Client: What chemical problem does this site on bacterial GTP cyclohydrolase 1 pose for a minibinder?

Target: MLDPHARAAAEEHLRELLKVFGHDIDREGLVDTPRRYVRFLEQFLVPEEFDFTSFSKENYDQMIVQRDVPFYSICEHHLVPFFGVGTIAYIPDRRIVGLSKLARCLRFHAAGLQNQERITMATASRLQEALEPKGVAVILQARHLCMEMRGIKAYGATTITSEVIGAFRDQNRTRGELLSLISQGQK

Starting binder: DDDRRASRRVAALIFRAIGTAADLTRREKERQFRRSRREIEGLRGRSWTPPMKRGAIAAIEKILFG

The two are predicted to dock like this:
Amino acid sequence: MLDPHARAAAEEHLRELLKVFGHDIDREGLVDTPRRYVRFLEQFLVPEEFDFTSFSKENYDQMIVQRDVPFYSICEHHLVPFFGVGTIAYIPDRRIVGLSKLARCLRFHAAGLQNQERITMATASRLQEALEPKGVAVILQARHLCMEMRGIKAYGATTITSEVIGAFRDQNRTRGELLSLISQGQK
Amino acid sequence: DDDRRASRRVAALIFRAIGTAADLTRREKERQFRRSRREIEGLRGRSWTPPMKRGAIAAIEKILFG
Repeated sequence: MLDPHARAAAEEHLRELLKVFGHDIDREGLVDTPRRYVRFLEQFLVPEEFDFTSFSKENYDQMIVQRDVPFYSICEHHLVPFFGVGTIAYIPDRRIVGLSKLARCLRFHAAGLQNQERITMATASRLQEALEPKGVAVILQARHLCMEMRGIKAYGATTITSEVIGAFRDQNRTRGELLSLISQGQK
Repeated sequence: DDDRRASRRVAALIFRAIGTAADLTRREKERQFRRSRREIEGLRGRSWTPPMKRGAIAAIEKILFG
């Protein structure tokens, strides 16, 4: 969707949408708005491809936790941005990945029109498929502009979603150790 | 209250980036990004923790630079 013809068509559709709401789209303040908004959407709707190049874990057998990974997306319900941080954790069985791959995986699944629950589940499933680890945990915490700016205007609210697989699901102690590690870093 | 003011300000910075990015030079984008980051880092509000600020800054960075 990024060729000039497709972009021009998208701009015309947005122009027509604004006219339905009674706006003079040719006034100085609005004439460039369709172009600006289409360019913004192009930035958020296209995922960055990545691979899960992995290596032997050798002797490492503890959890690997990457926390405070920034992420952002567009809410599929309202087309309004949401943003926050994620924690991505796994306990290796045979393979480990480069540290950057966890963050890239999260950002790949955040791309497009999304809901936070889907991003959480898809990121966890992808890591499980790629590494077959003893456990996976993905925890996202985000602020949704649609909740802060419209409807109830829930200022201060954050939304937390989690997906746990294997040891993190089955063992309260393992899940508790993860939550302790996350809490220590927020100080 | 502080949370309401901070949330409005972050929303304003995000939509300003949406409205300007296509028309800015790289130097202008860098200047706007630095100002936005500094402003977000200084926000008061119990719910605007350092991680939440980093998420907002990352979103603005994506809008400005791709």

Consultant: The binder has to cover a hydrophobic, largely aromatic surface while satisfying the charged groups around it. Its first and third helices lie against target Phe40, Phe44, Tyr72 and Phe83. Binder Ser7, Ser47 and Trp48 gather around target Arg143, while binder Asp23 pairs with target Arg35 and Arg36. All structures here, and all gains, losses and ties, are computed rather than measured.

Client: The first trial changes binder Val10 to Ile and Trp48 to His. What happens?

Consultant: Predicted affinity decreases. Ile10, in the first helix, reaches target Phe83 better than valine does. In the loop, His48 hydrogen-bonds to target Arg143 but leaves Phe83, and binder Ser47 loses a hydrogen bond to that arginine. The smaller, more polar ring may cover this patch poorly.

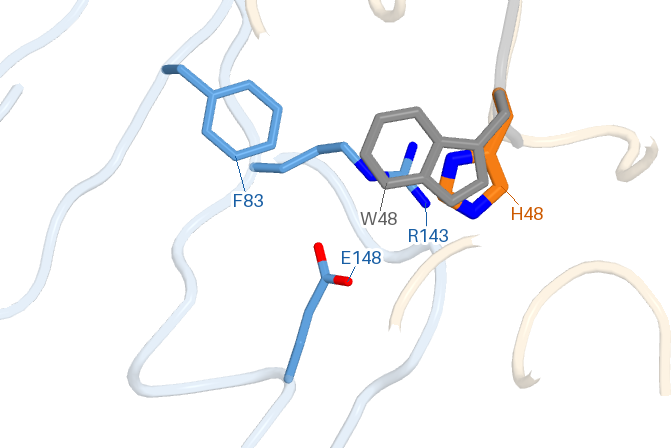
Trp48 to His beside target Phe83 and Arg143, with the old side chain gray, the new one orange and target residues blue. Each close-up shows one of several predicted models, with close polar atoms joined by dashes; the description keeps to bonds found in a majority of the models.

Client: What about Trp48 to Tyr, Ala59 to Met and Glu61 to Arg?

Consultant: The combination is predicted to be severely damaging. In the starting design, still the incumbent, Trp48 meets target Phe83 and Arg143, Ala59 meets target Tyr72, and Glu61 has no stable target partner. The variant cannot be placed reliably, so contacts offer no explanation.

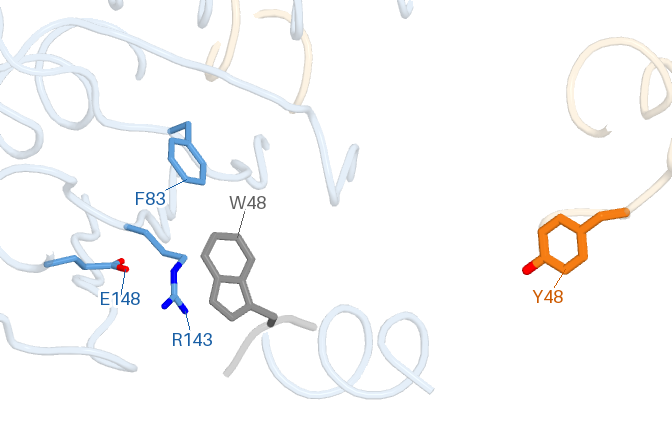
Trp48 to Tyr, overlaid on the incumbent's pose near target Phe83 and Arg143.

Client: And Gly55 to Pro with Ala58 to Leu?

Consultant: Predicted affinity falls sharply, and no dependable binding position emerges. Both original residues sit in the third helix near target Pro70. Proline lacks the backbone hydrogen that helices rely on and may distort this one, though leucine could contribute too.

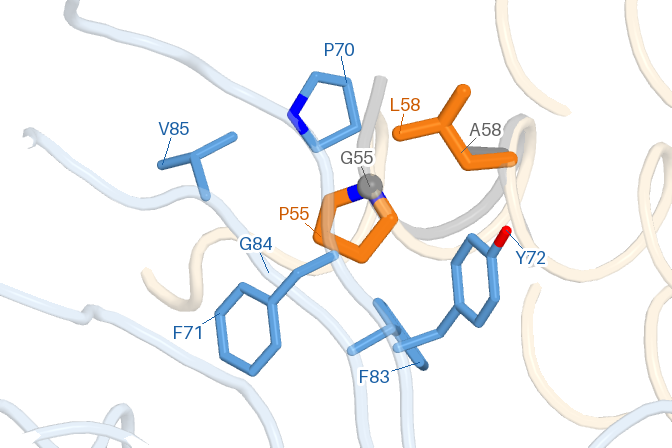
Gly55 to Pro and Ala58 to Leu, overlaid on the incumbent's pose near target Pro70 and Tyr72.

Client: How do Ser7 to Gln, Ile18 to Met and Trp48 to Gln fare?

Consultant: They are predicted to weaken binding greatly, leaving the binder's placement uncertain. In the incumbent, Ser7 hydrogen-bonds to target Arg143 and Glu148, Ile18 rests on target Tyr37 and Phe40, and Trp48 covers target Phe83. Disturbing all these footholds together may be too much.

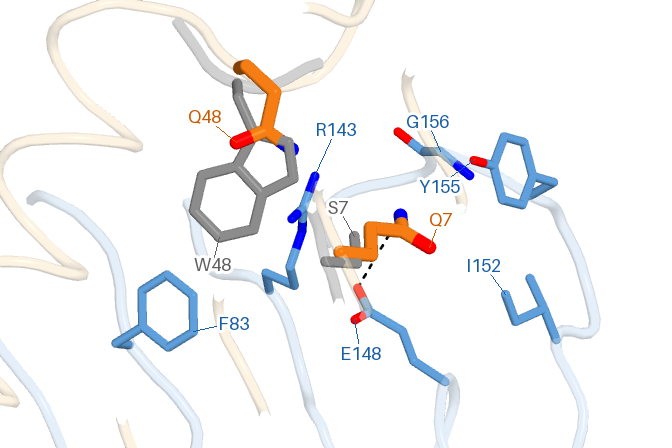
Ser7 to Gln and Trp48 to Gln, with target Phe83, Arg143 and Glu148.

Client: What comes of Trp48 to Tyr, Gly55 to Ala and Ala59 to Met?

Consultant: The modelled interface improves, and this becomes the incumbent. Tyr48 keeps a ring against target Phe83 and adds a hydrogen bond to target Arg143. Ala55 settles onto target Pro70 and Gly84, which glycine only grazes. Met59 extends beyond target Tyr72 to Phe44, Pro81 and Phe83, plausibly filling a hydrophobic hollow. Tyr48 and Met59 also appear in the second trial, so adding Ala55, keeping Glu61, or both seem to matter.

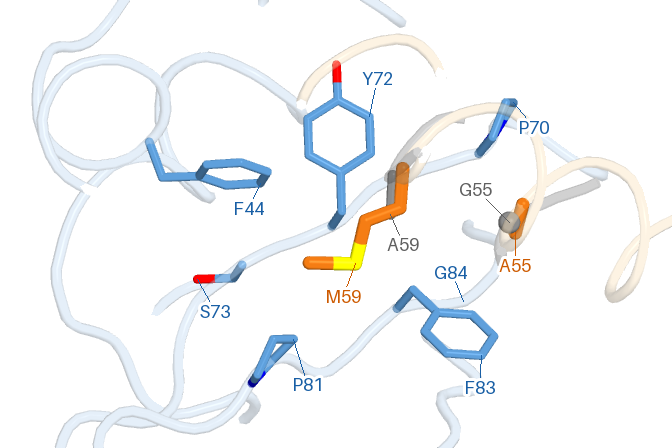
Gly55 to Ala and Ala59 to Met, among target Phe44, Pro70, Tyr72 and Phe83.

Client: From there, what about Phe15 to Ile, Ser47 to Asp and Arg54 to Tyr?

Consultant: The modelled interface deteriorates badly. In the first helix, Ile15 keeps target Met149 but loses Pro81 and Leu145. Asp47 trades serine's hydrogen bonds to target Arg143 for a salt bridge, and neighbouring binder Tyr48 slips off target Phe83. Tyr54 gains target Pro70, apparently too little compensation.

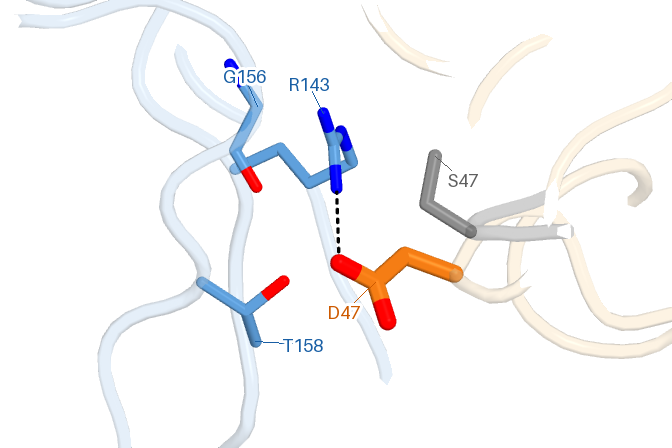
Ser47 to Asp, near target Arg143 and Gly156.

Client: Suppose we take Ile18 to Thr, Tyr48 to Thr and Ala55 to Leu?

Consultant: That is predicted to be highly damaging, with no trustworthy bound arrangement. The threonines may cover target Phe40 and Phe83 poorly, and leucine may crowd the spot where Ala55 meets target Pro70 and Gly84.

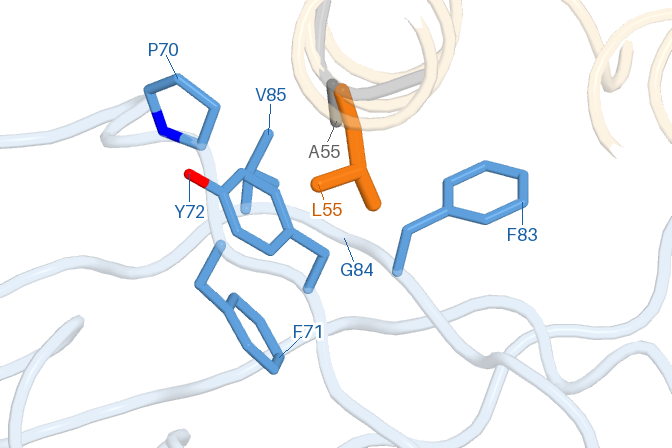
Ala55 to Leu, overlaid on the incumbent's pose beside target Pro70 and Gly84.

Client: And Ser7 to Glu with Phe15 to Val?

Consultant: This pair is predicted to weaken binding. Glu7 forms a salt bridge with target Arg143 but brings negative charge close to target Glu148, serine's former hydrogen-bond partner. Val15 loses phenylalanine's hold on target Pro81, Leu145 and Met149. Either repulsion or lost packing could be responsible.

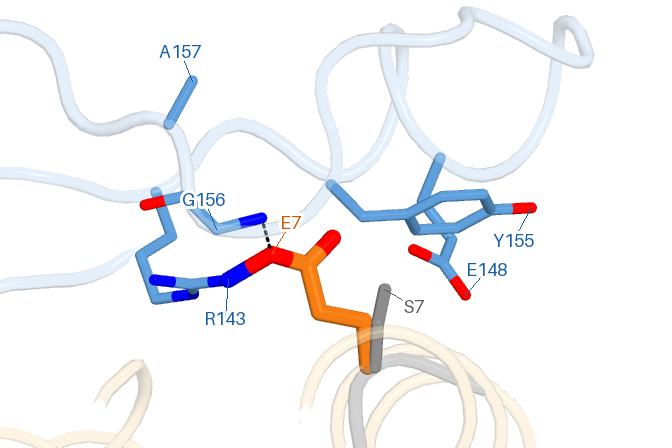
Ser7 to Glu, with target Arg143, Glu148 and Tyr155.

Client: What do Ile18 to Phe, Gly19 to Glu and Tyr48 to Trp do?

Consultant: Predicted affinity decreases steeply. Phe18 touches target Tyr37 as well as Phe40, but elsewhere the first helix loses contacts with target Arg39, Phe83 and Leu145, perhaps displaced by the bulkier side chain. Glu19 only brushes target Arg36, and Trp48 gives up the hydrogen bond to target Arg143.

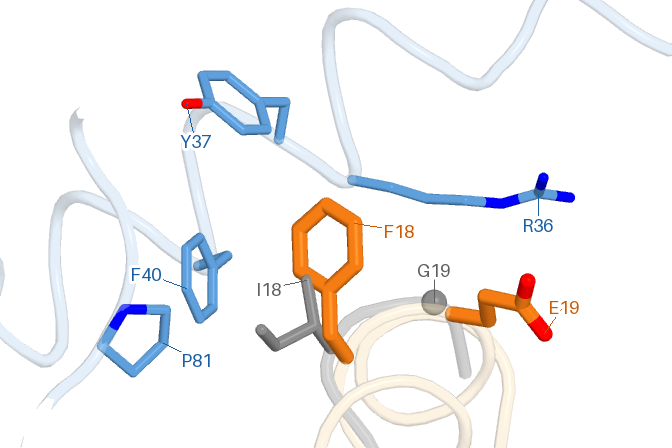
Ile18 to Phe and Gly19 to Glu, near target Arg36, Tyr37 and Phe40.

Client: What follows from Ala55 to Glu and Lys62 to Gln?

Consultant: Predicted affinity drops heavily, and the binder finds no convincing position. Glu55 would push a charge into alanine's close fit against target Pro70 and Gly84. Gln62 might also forfeit lysine's contacts with target Phe44, Tyr72 and the Gln43 backbone.

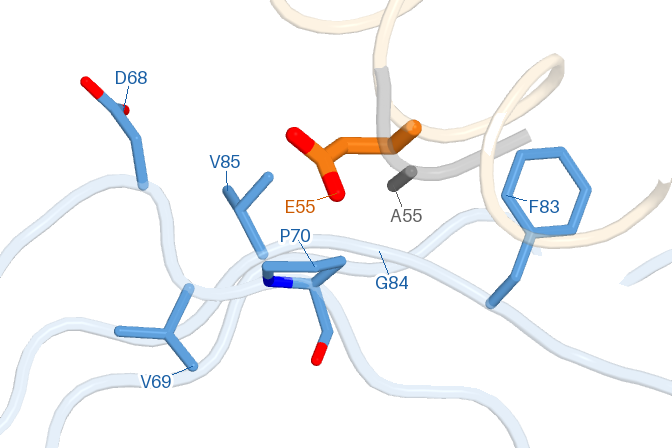
Ala55 to Glu, near target Asp68, Pro70 and Gly84.

Client: How about Arg4 to Val, Arg8 to Val and Ala58 to Phe?

Consultant: Together they are predicted to be damaging. The valines sit by target Tyr155 much as the arginines do. Phe58 adds target Arg107, but binder Lys62, one turn along, loses target Phe44 and its hydrogen bond to the Gln43 backbone. The large ring may unsettle its neighbour.

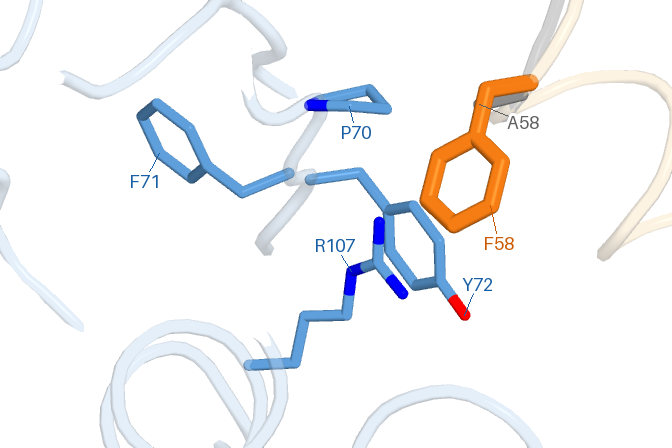
Ala58 to Phe, with target Pro70, Tyr72 and Arg107.

Client: And Ala22 to Glu, Asp23 to Ser and Met59 to Leu?

Consultant: These are predicted to be tolerated, and the incumbent stays. Ser23 gives up salt bridges to target Arg35 and Arg36, while Glu22 makes new ones to target Arg35 and Arg39, plausibly an even exchange. Leu59 misses target Pro81 but retains methionine's aromatic partners.

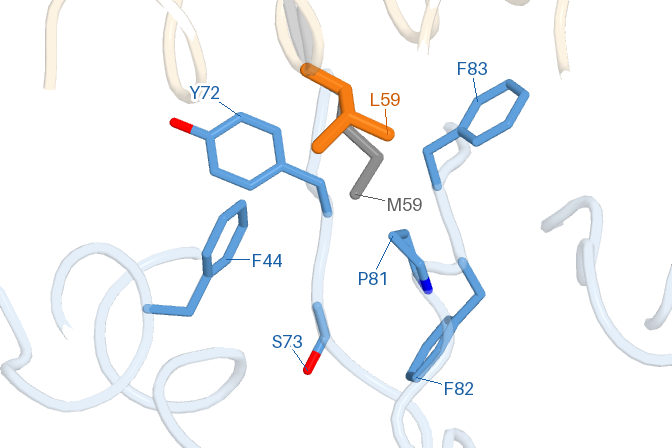
Met59 to Leu, among target Phe44, Tyr72, Pro81 and Phe83.

Client: What happens with Asp3 to Glu and Gly45 to Ala?

Consultant: The pair is predicted to strengthen binding, and both mutations join the incumbent. Glu3 only skims target Tyr155 and Gly156, and Ala45, in the loop, has no lasting target contact. Binder Ser7 regains a hydrogen bond to target Arg143 as the binder's Ser47 backbone loses one. Contacts hardly explain the gain; alanine might stiffen the loop.

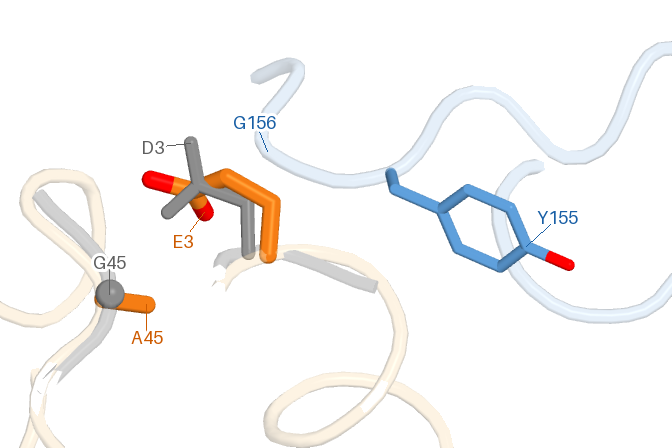
Asp3 to Glu and Gly45 to Ala, with target Tyr155 and Gly156.

Client: On that background, how do Phe15 to His and Ala58 to Ile fare?

Consultant: The modelled interface deteriorates severely. His15 lets go of target Leu145 and Met149, and binder Ile18 loses target Tyr37. A polar ring probably suits that greasy patch poorly. Ile58 adds target Pro70, although its bulk could carry a cost.

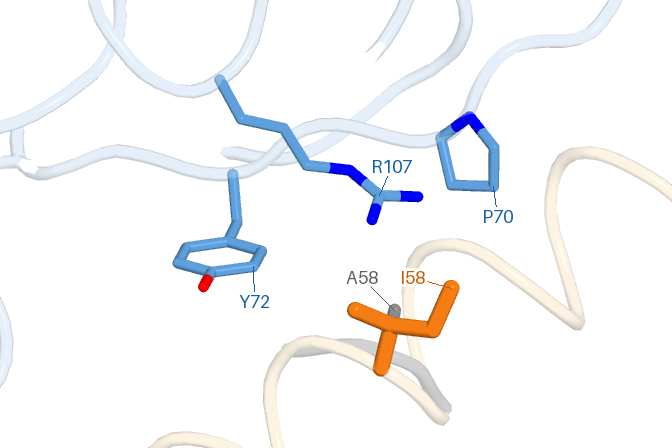
Ala58 to Ile, beside target Pro70 and Tyr72.

Client: What about Arg4 to Glu and Met59 to Phe?

Consultant: Predicted affinity is essentially unchanged, so neither is kept. Glu4 still leans on target Tyr155 despite the reversed charge. Phe59 reaches the same target residues as methionine, suggesting room for a ring, though binder Ala58 loses target Tyr72.

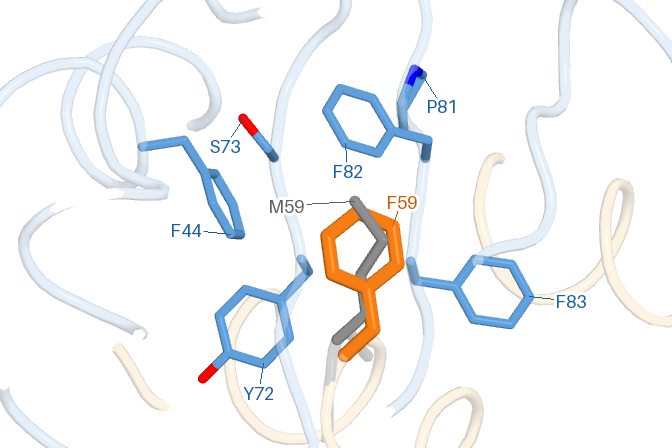
Met59 to Phe, with target Phe44, Tyr72, Pro81 and Phe83.

Client: And Ile18 to Ala, Tyr48 to Trp and Pro51 to Lys?

Consultant: This set is predicted to weaken binding. Ala18 keeps target Phe40 but falls short of Tyr37, Trp48 again lacks the hydrogen bond to target Arg143, and Lys51 touches target Val85 instead of Asp68. Binder Val10 and Met52 also leave target Phe83, so several small losses may add up.

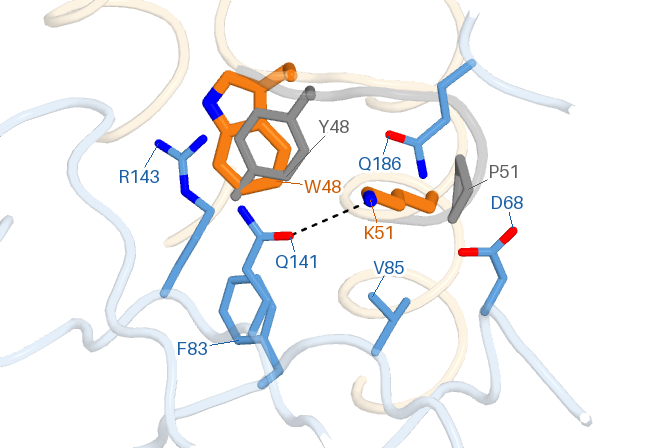
Pro51 to Lys and Tyr48 to Trp, near target Asp68, Phe83, Val85 and Arg143.

Client: What do Arg4 to Glu, Glu41 to Arg and Met59 to Leu do?

Consultant: The modelled interface holds about level, leaving the incumbent in place. Glu4 keeps target Tyr155, and position 41, in the second helix, engages no target residue with either charge. Leu59 again covers target Phe44, Tyr72 and Phe83, which seems sufficient.

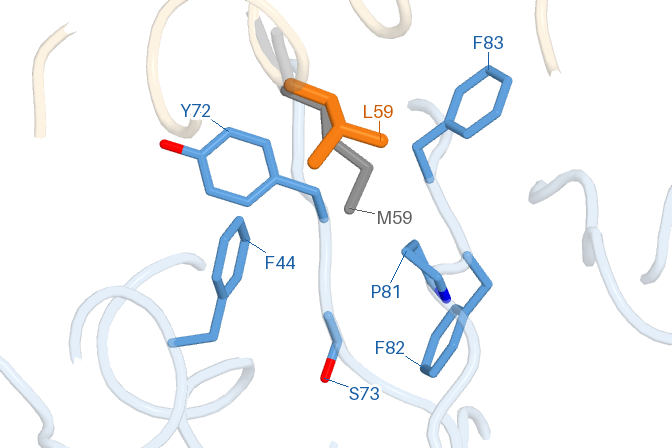
Met59 to Leu, beside target Phe44, Tyr72 and Phe83.

Client: How about Arg4 to Val, Tyr48 to Val and Gly66 to Ser?

Consultant: Predicted affinity decreases greatly. Val4 retains target Tyr155, and Ser66, like glycine, scarcely reaches target Gln43. Val48, however, loses both target Phe83 and the hydrogen bond to Arg143, while the first helix sheds contacts with target Arg143, Leu145 and Met149. The missing tyrosine is the likeliest cause.

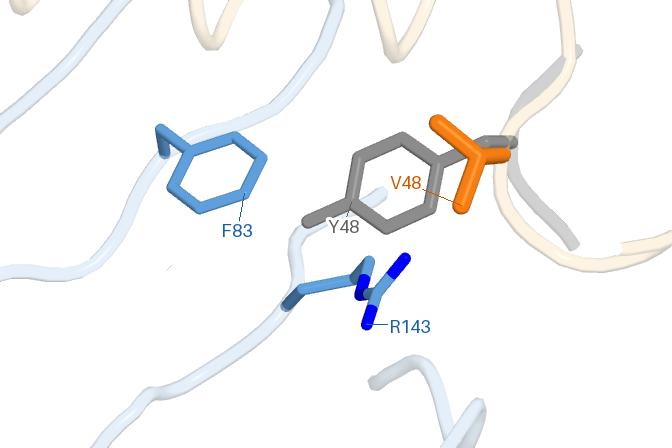
Tyr48 to Val, with target Phe83 and Arg143.

Client: Which design comes out best overall?

Consultant: The incumbent from the thirteenth trial, which carries Asp3 to Glu, Gly45 to Ala, Trp48 to Tyr, Gly55 to Ala and Ala59 to Met. It is predicted to bind far better than the starting design, with a confidently modelled interface.

Final binder: DDERRASRRVAALIFRAIGTAADLTRREKERQFRRSRREIEGLRARSYTPPMKRAAIAMIEKILFG

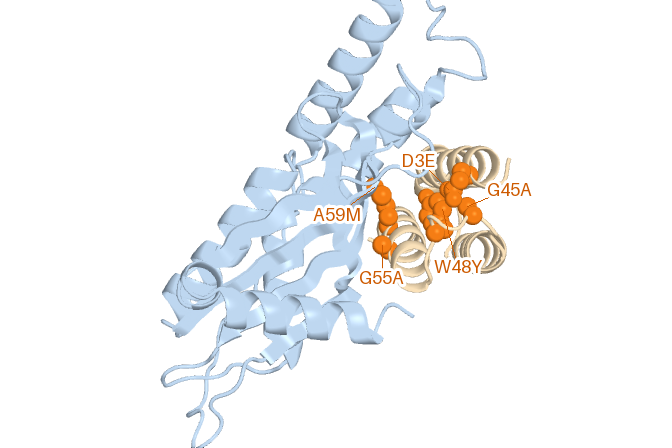
The whole final complex, with the target pale blue, the binder pale orange and side chains that differ from the start as orange spheres.

Client: So what does this target want from a binder?

Consultant: Because the mutations come in groups, each preference is an inference. The predictions favor a hydrophobic face built from binder Phe15 against target Leu145 and Met149, binder Ile18 against target Tyr37 and Phe40, and methionine, leucine or phenylalanine at binder position 59 among target Phe44, Tyr72 and Phe83. They favor tyrosine at binder position 48, covering target Phe83 while hydrogen-bonding to Arg143, and small alanines at binder positions 55 and 58.

Around that core, they favor serines at binder positions 7 and 47 and an acidic residue at 22 or 23 facing target Arg35, while binder position 4 accepts either charge. They disfavor smaller or polar replacements for Phe15, resizing Ile18, removing the ring at 48, bulk at 55 or 58, and proline or charge at 55. Acids at 7 or 47 also accompany predicted losses, even though both form salt bridges with target Arg143.